Researcher: The binder covers a helical surface on a YlbF family regulator from Bacillota, where a hydrophobic patch lies beside polar and charged side chains.

The target sequence is: MDIIEKARELGRLIQEEESYKKLQDAQKNADADMELQRLIGEFNLKRMSINNEASKKERDQEKLSKLNTEMREAYSQIMSNENMIAYNDAKAAFDVVANRVLAIVQQSAEGADPETADYSQSSCSGSCATCGGCG

The starting design, a 68-residue minibinder, is: SHTVRIFMYAVELMKLDAATDSPKNKRLIKGGMKLLDPADADPDLTDKEAQKVFNAVRKVIKAVKASQ

In silico complex, binder last:
């Protein structure tokens, strides 16, 4: 039995997961959202302006406060964008699956029993935020 | 493009930078940002190039979180 062949099988199965396909679609939609891209550009511009002003010997604290407010406003608009929300939801769902698979492999490599590696902590599918130990 | 993924990593690095006083961790975070900034500015960034950047940034995030 070839362990590398089994690892390639696992990679294929990961890409067959519904959560993987949804993440790919969500990424495509977010990449095509011109408003989201504009907002991220604004966020980056404010971040760079803050860094430039903060590095000055005669920093303008009022300017820094205003830029921080504007950067946080851009952040809030980004995180409220429907395609950004869909991306984050899809990423979270895929990460549950991916992190569980990776934990089983890592724990097995460290000597854990593969049949119980992630299972002994609890079944956390869909609720890892409340479990804390899913993987 | 990879703009959303780069954005999310940049935000996480900024949150970690705000949460640490460690000069070592601040240097690690600065290194991570130096990887993200050119990738964000490159309209021709390939998926392979982006994944190398993301792998490096994930290592930074793990190292900083492990030290907290």
């Amino acid at each position: 039995m070839d362990i590398i062949e089994k690892a390639r099988e696992l990679g294929r199965l990961i890409q067959e997961e519904e959560s993987y396909k949804k993440l790919q679609d969500a990424q495509k939609n977010a990449d095509a959202d011109m408003e989201l891209q504009r907002l991220i550009g604004e966020f980056n511009l404010k971040r760079m302006s803050i860094n430039n002003e903060a590095s000055k010997k005669e920093r303008d604290q009022e300017k820094l406060s205003k830029l921080n407010t504007e950067m946080r406003e851009a952040y809030s608009q980004i995180m409220s964008n429907e395609n950004m929300i869909a991306y984050n939801d899809a990423k979270a769902a895929f990460d549950v699956v991916a992190n569980r698979v990776l934990a089983i492999v890592q724990q097995s490599a460290e000597g854990a029993d593969p049949e119980t590696a992630d299972y002994s902590q609890s079944s956390c599918s869909g609720s890892c935020a409340t479990c804390g130990g899913c993987g | 493009s990879h703009t959303v993924r780069i954005f999310m990593y940049a935000v996480e690095l900024m949150k970690l930078d705000a949460a640490t006083d460690s000069p070592k961790n601040k240097r690690l975070i600065k290194g991570g940002m130096k990887l993200l900034d050119p990738a964000d500015a490159d309209p021709d960034l390939t998926d392979k190039e982006a994944q190398k950047v993301f792998n490096a940034v994930r290592k930074v995030i793990k190292a900083v979180k492990a030290s907290q």

How do they fit together?

Modeller: Every structure and effect here is predicted, and nothing rests on binding measurements. The binder's first helix lays Val4, Phe7, Met8, Val11 and Met14 across a patch that includes the target's Ile40, Phe43, Tyr75, Met84 and Tyr87. From its second helix, Asp37 forms a salt bridge with target Arg47, and Asp40 hydrogen-bonds to target Asn44.

Researcher: Is predicted binding impaired by A10Q, in the first helix?

Modeller: Not at all; it's enhanced. Binder Ala10 has no stable contact, whereas the longer, polar glutamine just reaches target Asn44 and Arg47. Elsewhere, binder Val4 gains contact with target Ala30 and a backbone hydrogen bond to Asp31, while binder Ser1 loses a hydrogen bond to that aspartate. An amide plausibly suits the polar surroundings, though such light contact is only a partial explanation. This mutant becomes the current lead.

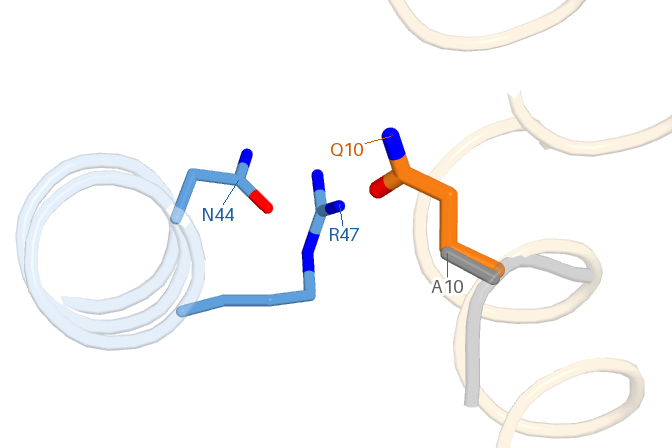
A10Q beside target Asn44 and Arg47, with the old side chain gray, the new one orange and the target's residues blue. Only one of the repeated predictions is pictured each time, with dashes for its possible hydrogen bonds; some don't hold up in repeat predictions, and the text doesn't count them.

Researcher: Does K30R reduce the binder's predicted affinity for the target?

Modeller: No, it leaves it about as it is. This second-helix position keeps its positive charge, and neither side chain engages the target. The current lead keeps lysine.

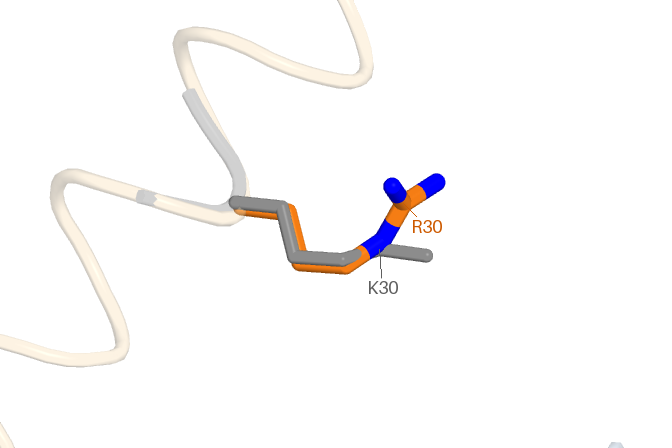
K30R, with no target residue near enough to be drawn.

Researcher: Is the V11P mutant predicted to strengthen or weaken binding?

Modeller: It's predicted to weaken it greatly, so valine stays. Both residues rest against target Tyr75, but binder Val4 loses its backbone hydrogen bond to target Asp31, and binder Met14 leaves target Arg47. Binder Gln10 does gain hydrogen bonds to target Asn44 and Arg47. Proline lacks the backbone hydrogen that a helix relies on, so it probably distorts the first helix.

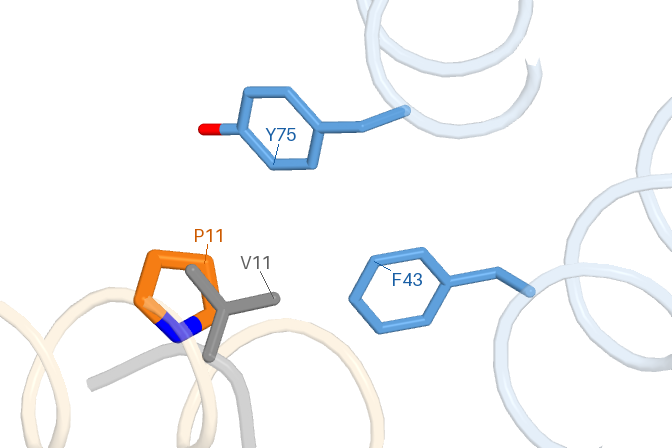
V11P beside target Phe43 and Tyr75.

Researcher: Is modelled binding impaired by R5E, F7Y and I61A together?

Modeller: No, it's preserved. Binder position 5 only grazes target Tyr87 with either charge, and position 61, in the third helix, stays off the interface. Tyrosine at 7 keeps most of phenylalanine's hydrophobic neighbours, exchanging target Tyr75 for Met79, which suggests that either ring fits. None of these replacements is carried forward.

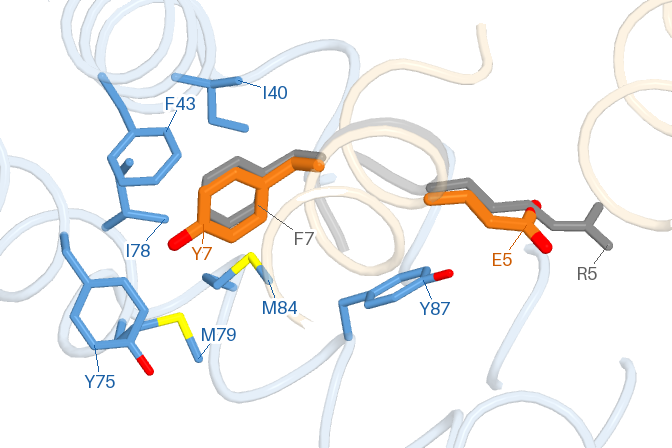
F7Y and R5E with target Ile40, Phe43, Tyr75, Ile78, Met79, Met84 and Tyr87.

Researcher: Does D40E reduce the computed affinity?

Modeller: No, it raises it. Binder Asp40 hydrogen-bonds to target Asn44, while the longer glutamate merely brushes target Ile40, Gly41 and Asn44. Binder Gln10 now bonds to Asn44 instead, and binder Ser1 gains a backbone hydrogen bond to target Gln27, so the benefit may be indirect. D40E joins A10Q in the current lead.

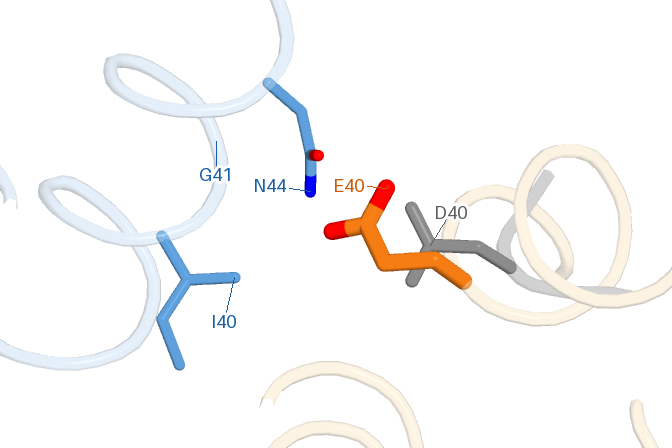
D40E near target Ile40, Gly41 and Asn44.

Researcher: Is K65R predicted to strengthen or weaken binding?

Modeller: Neither; predicted binding stays about the same. Lys65, in the binder's third helix, has no lasting contact, and arginine only skims target Cys128. The current lead is unchanged.

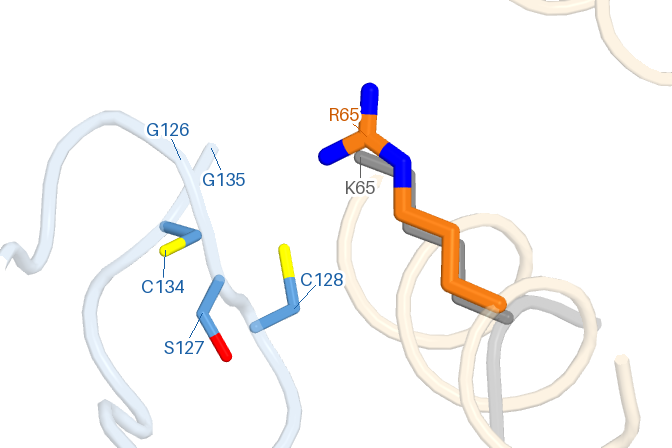
K65R near target Gly126, Ser127, Cys128, Cys134 and Gly135.

Researcher: Is predicted binding impaired by D37Q?

Modeller: Yes, impaired. Binder Asp37 pairs with target Arg47 and lies against Met48, and neutral glutamine does neither. Binder Glu40 picks up a salt bridge to Arg47 and a hydrogen bond to target Asn44, but binder Ser1 and Gln10 lose hydrogen bonds. The charge pair seems more useful from position 37, and the aspartate stays.

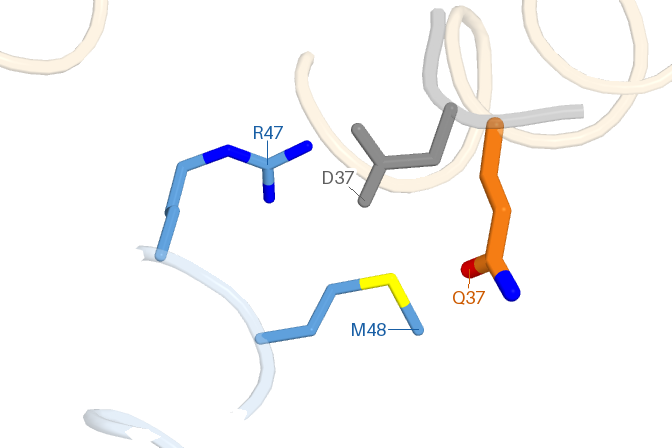
D37Q beside target Arg47 and Met48.

Researcher: Does combining V4Y, M14E and K65Q reduce the expected affinity?

Modeller: Yes, it reduces it sharply. Binder Tyr4 reaches target Gln27 but gives up valine's contact with Met84 and backbone hydrogen bond to Asp31. Binder Met14 lies against target Phe43, Arg47 and Met71, whereas glutamate only grazes Arg47. Position 65 makes no contact either way. Bulk at 4 or charge beside the hydrophobic patch could be responsible, but this mutant cannot separate them. Nothing is kept.

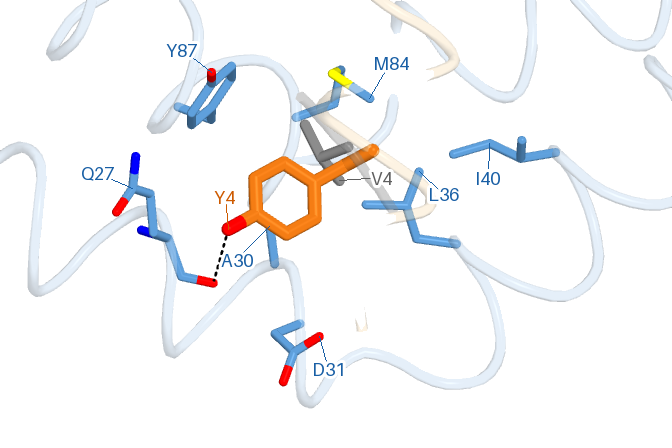
V4Y among target Gln27, Ala30, Asp31, Met84 and Tyr87.

Researcher: Is K65E predicted to strengthen or weaken binding?

Modeller: Neither; the prediction hardly moves. Lysine and glutamate both lack a steady partner on the target, which probably explains why reversing the charge matters so little. The current lead stands.

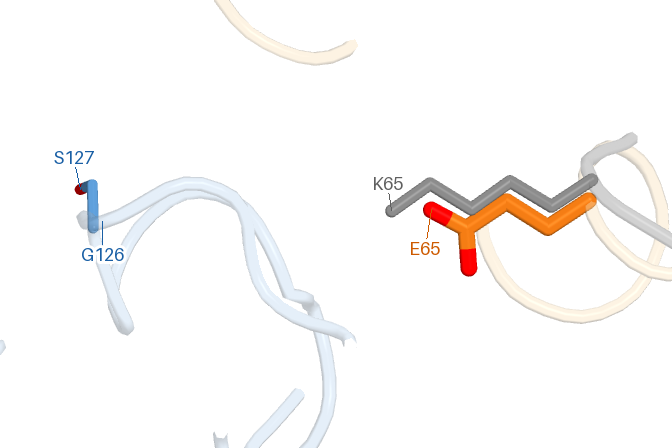
K65E near target Gly126 and Ser127.

Researcher: Is modelled binding impaired by V4T, M14L and E40Y together?

Modeller: Not at all; it's enhanced. Threonine is shaped like valine, and binder Thr4 keeps the contacts with target Ala30, Met84 and Tyr87 while adding hydrogen bonds to Asp31 and Gln37. Binder Leu14 holds target Phe43 and Arg47 but loses Met71. Binder Tyr40 settles against target Ile40 and Asn44 and hydrogen-bonds to the backbone of Gly41, all of which glutamate only brushed. Nearby, binder Met8 gains target Tyr87, while binder Thr3 loses some packing. No single replacement can take the credit from this comparison, and all three enter the current lead.

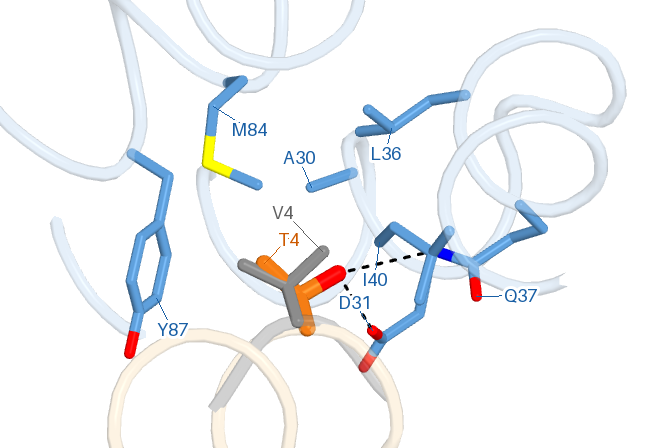
V4T among target Ala30, Asp31, Gln37, Met84 and Tyr87.

Researcher: Does R58Q reduce the predicted affinity?

Modeller: No, it leaves it much the same. Neither arginine nor glutamine holds on to the target from this third-helix position, so the charge appears dispensable. The replacement isn't adopted.

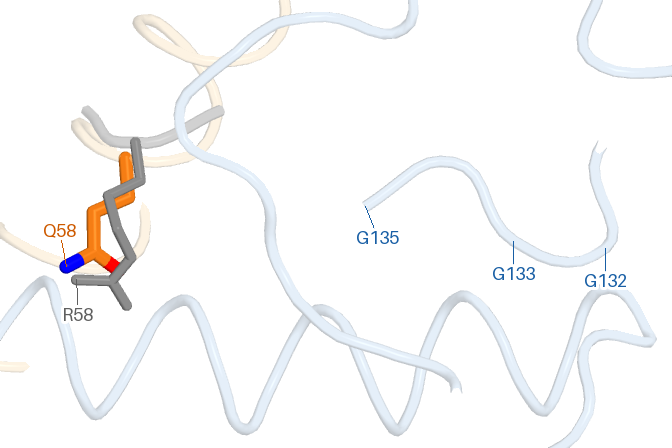
R58Q near target Gly132, Gly133 and Gly135.

Researcher: Is Y40K predicted to strengthen or weaken binding?

Modeller: It's predicted to weaken it greatly. Lysine still lies against target Asn44, but loses tyrosine's contact with target Ile40 and its bond to the Gly41 backbone. It also brings a positive charge close to target Arg47, so repulsion probably adds to the cost. Tyrosine stays.

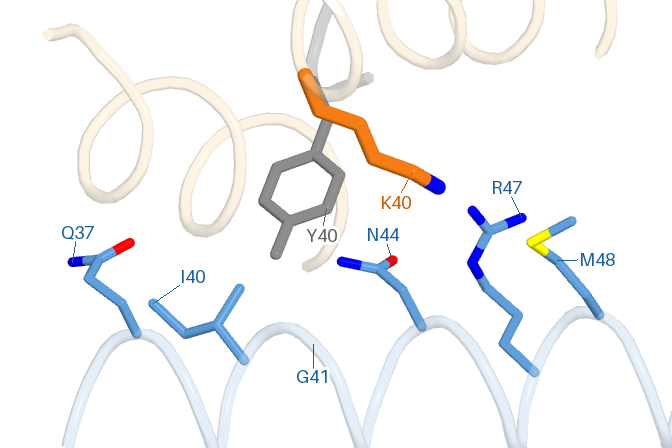
Y40K with target Ile40, Gly41, Asn44 and Arg47.

Researcher: Is computed binding impaired by Y40V?

Modeller: Yes, though less than with lysine. The short valine scarcely reaches target Asn44 and cannot supply tyrosine's broad surface or hydrogen bond. Binder Thr4 also loses its bond to target Gln37, and binder Leu14 leaves target Arg47, although binder Thr3 regains packing. Tyrosine therefore seems useful in itself, and the current lead keeps it.

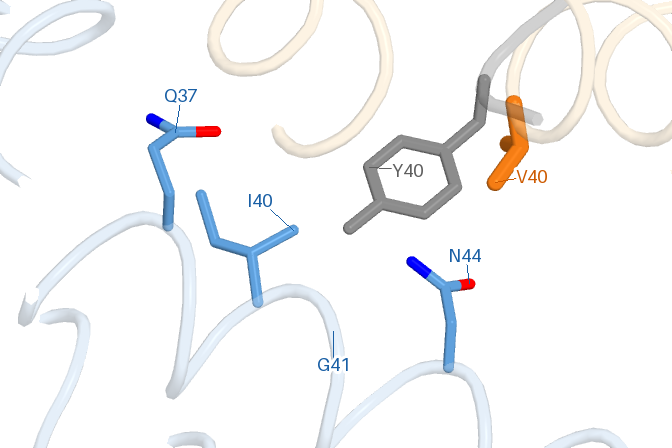
Y40V with target Gln37, Ile40, Gly41 and Asn44.

Researcher: Does the combination of T4L, Q10M and Y40A reduce the predicted affinity?

Modeller: Yes, by a wide margin, and the binder shifts on the target. Binder Leu4 keeps threonine's packing but loses the hydrogen bonds to target Asp31 and Gln37. Binder Met10 leans on target Arg47 in place of glutamine's bond to Asn44, and binder Ala40 retains only a faint contact with Asn44. Losing these polar anchors along with the ring may loosen the fit, but their shares are unknown. All three replacements are set aside.

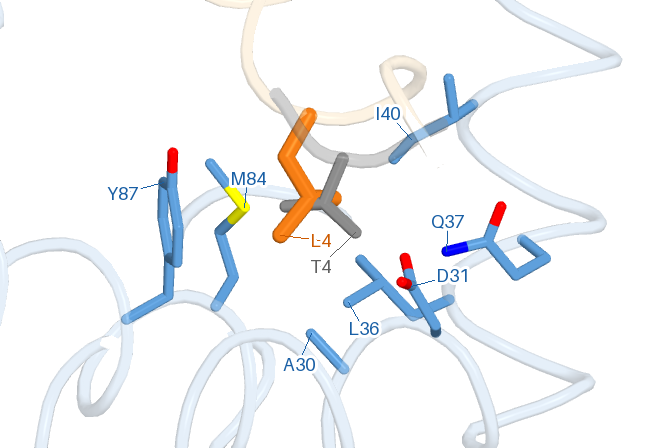
T4L among target Ala30, Asp31, Gln37, Met84 and Tyr87.

Researcher: Is the mutant with Q10E, E12D and D37G predicted to strengthen or weaken binding?

Modeller: It's predicted to weaken it. Binder Glu10 keeps the hydrogen bond to target Asn44 and adds a salt bridge to Arg47, while binder position 12 stays out of contact. Binder Gly37, however, loses aspartate's hold on target Arg47 and Met48, and glycine tends to destabilize helices. That may outweigh the new bridge, though the effects aren't isolated. The current lead stays.

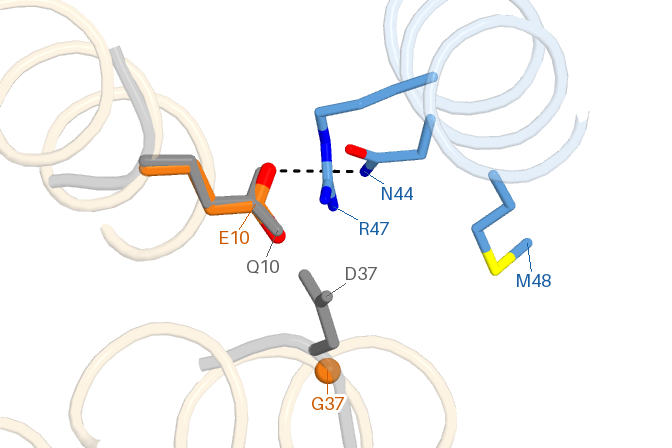
Q10E and D37G with target Asn44, Arg47 and Met48.

Researcher: Is predicted binding impaired by D37S, Y40T and R58M together?

Modeller: Yes, severely. Binder Ser37 loses the contacts with target Arg47 and Met48, and binder Thr40 only grazes target Asn44, which also loses its bond to binder Gln10. Position 58 remains off the interface. Shortening both second-helix side chains probably removes much of that helix's grip, and none of the three is kept.

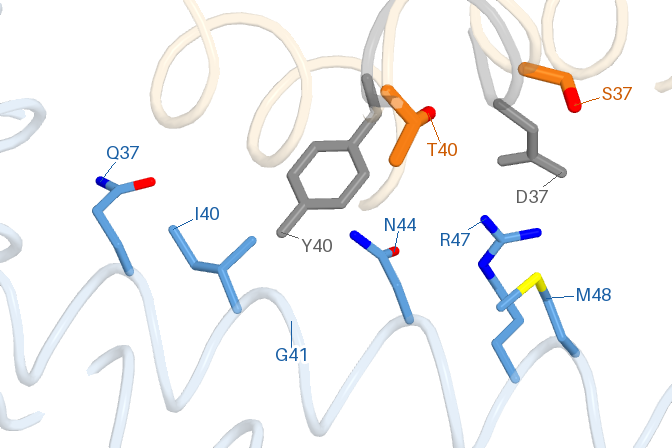
Y40T and D37S with target Ile40, Gly41, Asn44, Arg47 and Met48.

Researcher: Does K65Y reduce the modelled affinity?

Modeller: No, it leaves it about level. Tyrosine rests on target Ala129, where lysine has no stable contact, but this glycine-rich end of the target may be too flexible to offer much. Lysine remains.

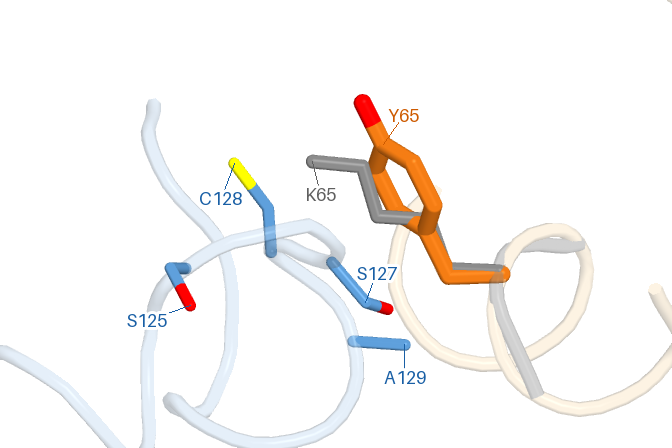
K65Y near target Ser125, Ser127, Cys128 and Ala129.

Researcher: Is Q51T predicted to strengthen or weaken binding?

Modeller: Neither; predicted binding is much as before. This third-helix position has no persistent target contact with either polar side chain, and the current lead is unchanged.

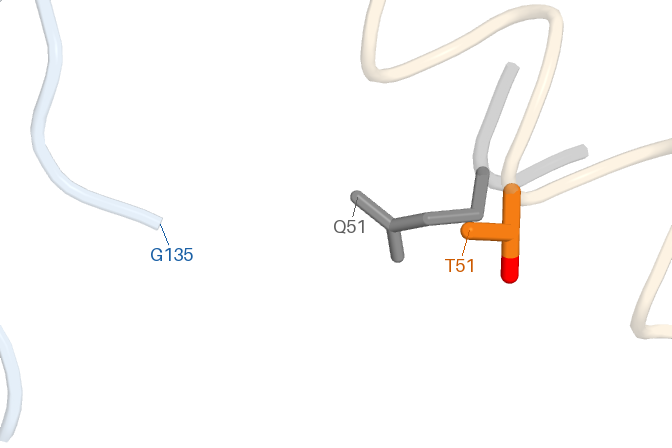
Q51T near target Gly135.

Researcher: Is predicted binding impaired by F7I?

Modeller: Yes, impaired. Binder Phe7 spans target Ile40, Phe43, Tyr75, Ile78 and Met84, while isoleucine reaches only Ile40 and Phe43. Binder Arg5 gains contact with target Gln27, but binder Thr4 loses its bond to target Gln37. Since tyrosine is tolerated here alongside other replacements, the pocket seems to need the reach of an aromatic ring. Phenylalanine stays.

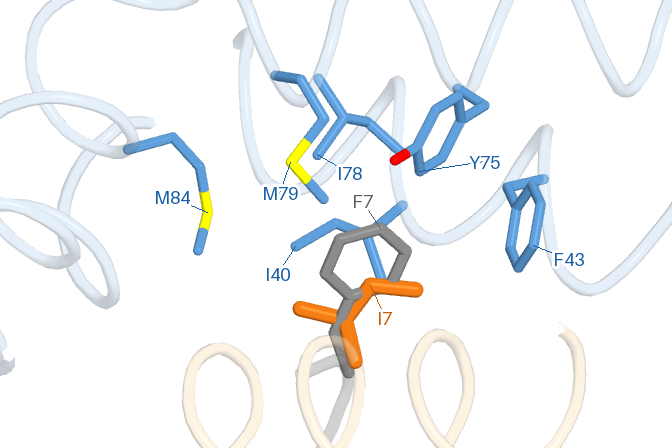
F7I among target Ile40, Phe43, Tyr75, Ile78, Met79 and Met84.

Researcher: Which design comes out best overall?

Modeller: The current lead, which differs from the start by V4T, A10Q, M14L and D40Y and is predicted to bind far better.

Its sequence is: SHTTRIFMYQVELLKLDAATDSPKNKRLIKGGMKLLDPAYADPDLTDKEAQKVFNAVRKVIKAVKASQ

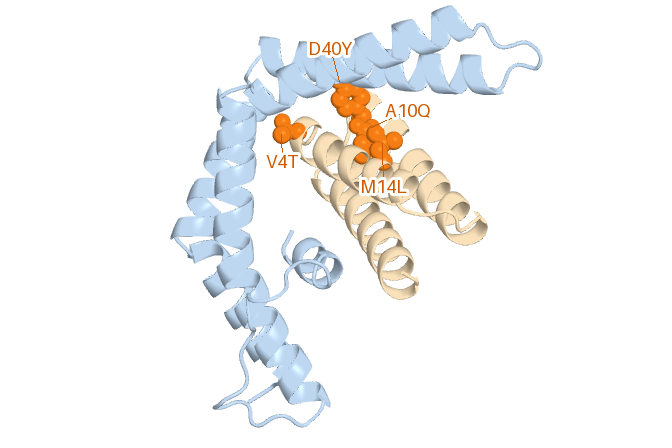
The whole final complex, with the target pale blue, the binder pale orange and the side chains that differ from the start as orange spheres.

Researcher: What does this target want from a binder?

Modeller: On the binder's first helix, the predictions favor an aromatic ring at 7, flanked by hydrophobic side chains at 8, 11 and 14. They favor glutamine over alanine at 10, within reach of target Asn44. At 4, a compact threonine can both pack and hydrogen-bond to target Asp31 and Gln37, although the evidence for it, as for leucine at 14, comes only from combined replacements.

On the second helix, they favor aspartate at 37 to pair with target Arg47, and tyrosine at 40 to cover target Ile40 and Asn44 and bond to the Gly41 backbone. The third-helix replacements make little apparent difference.

They argue against proline at 11, a smaller branched side chain at 7, losing the acid at 37, and a small or positively charged residue at 40. With less certainty, they also count against bulk at 4 and a negative charge at 14.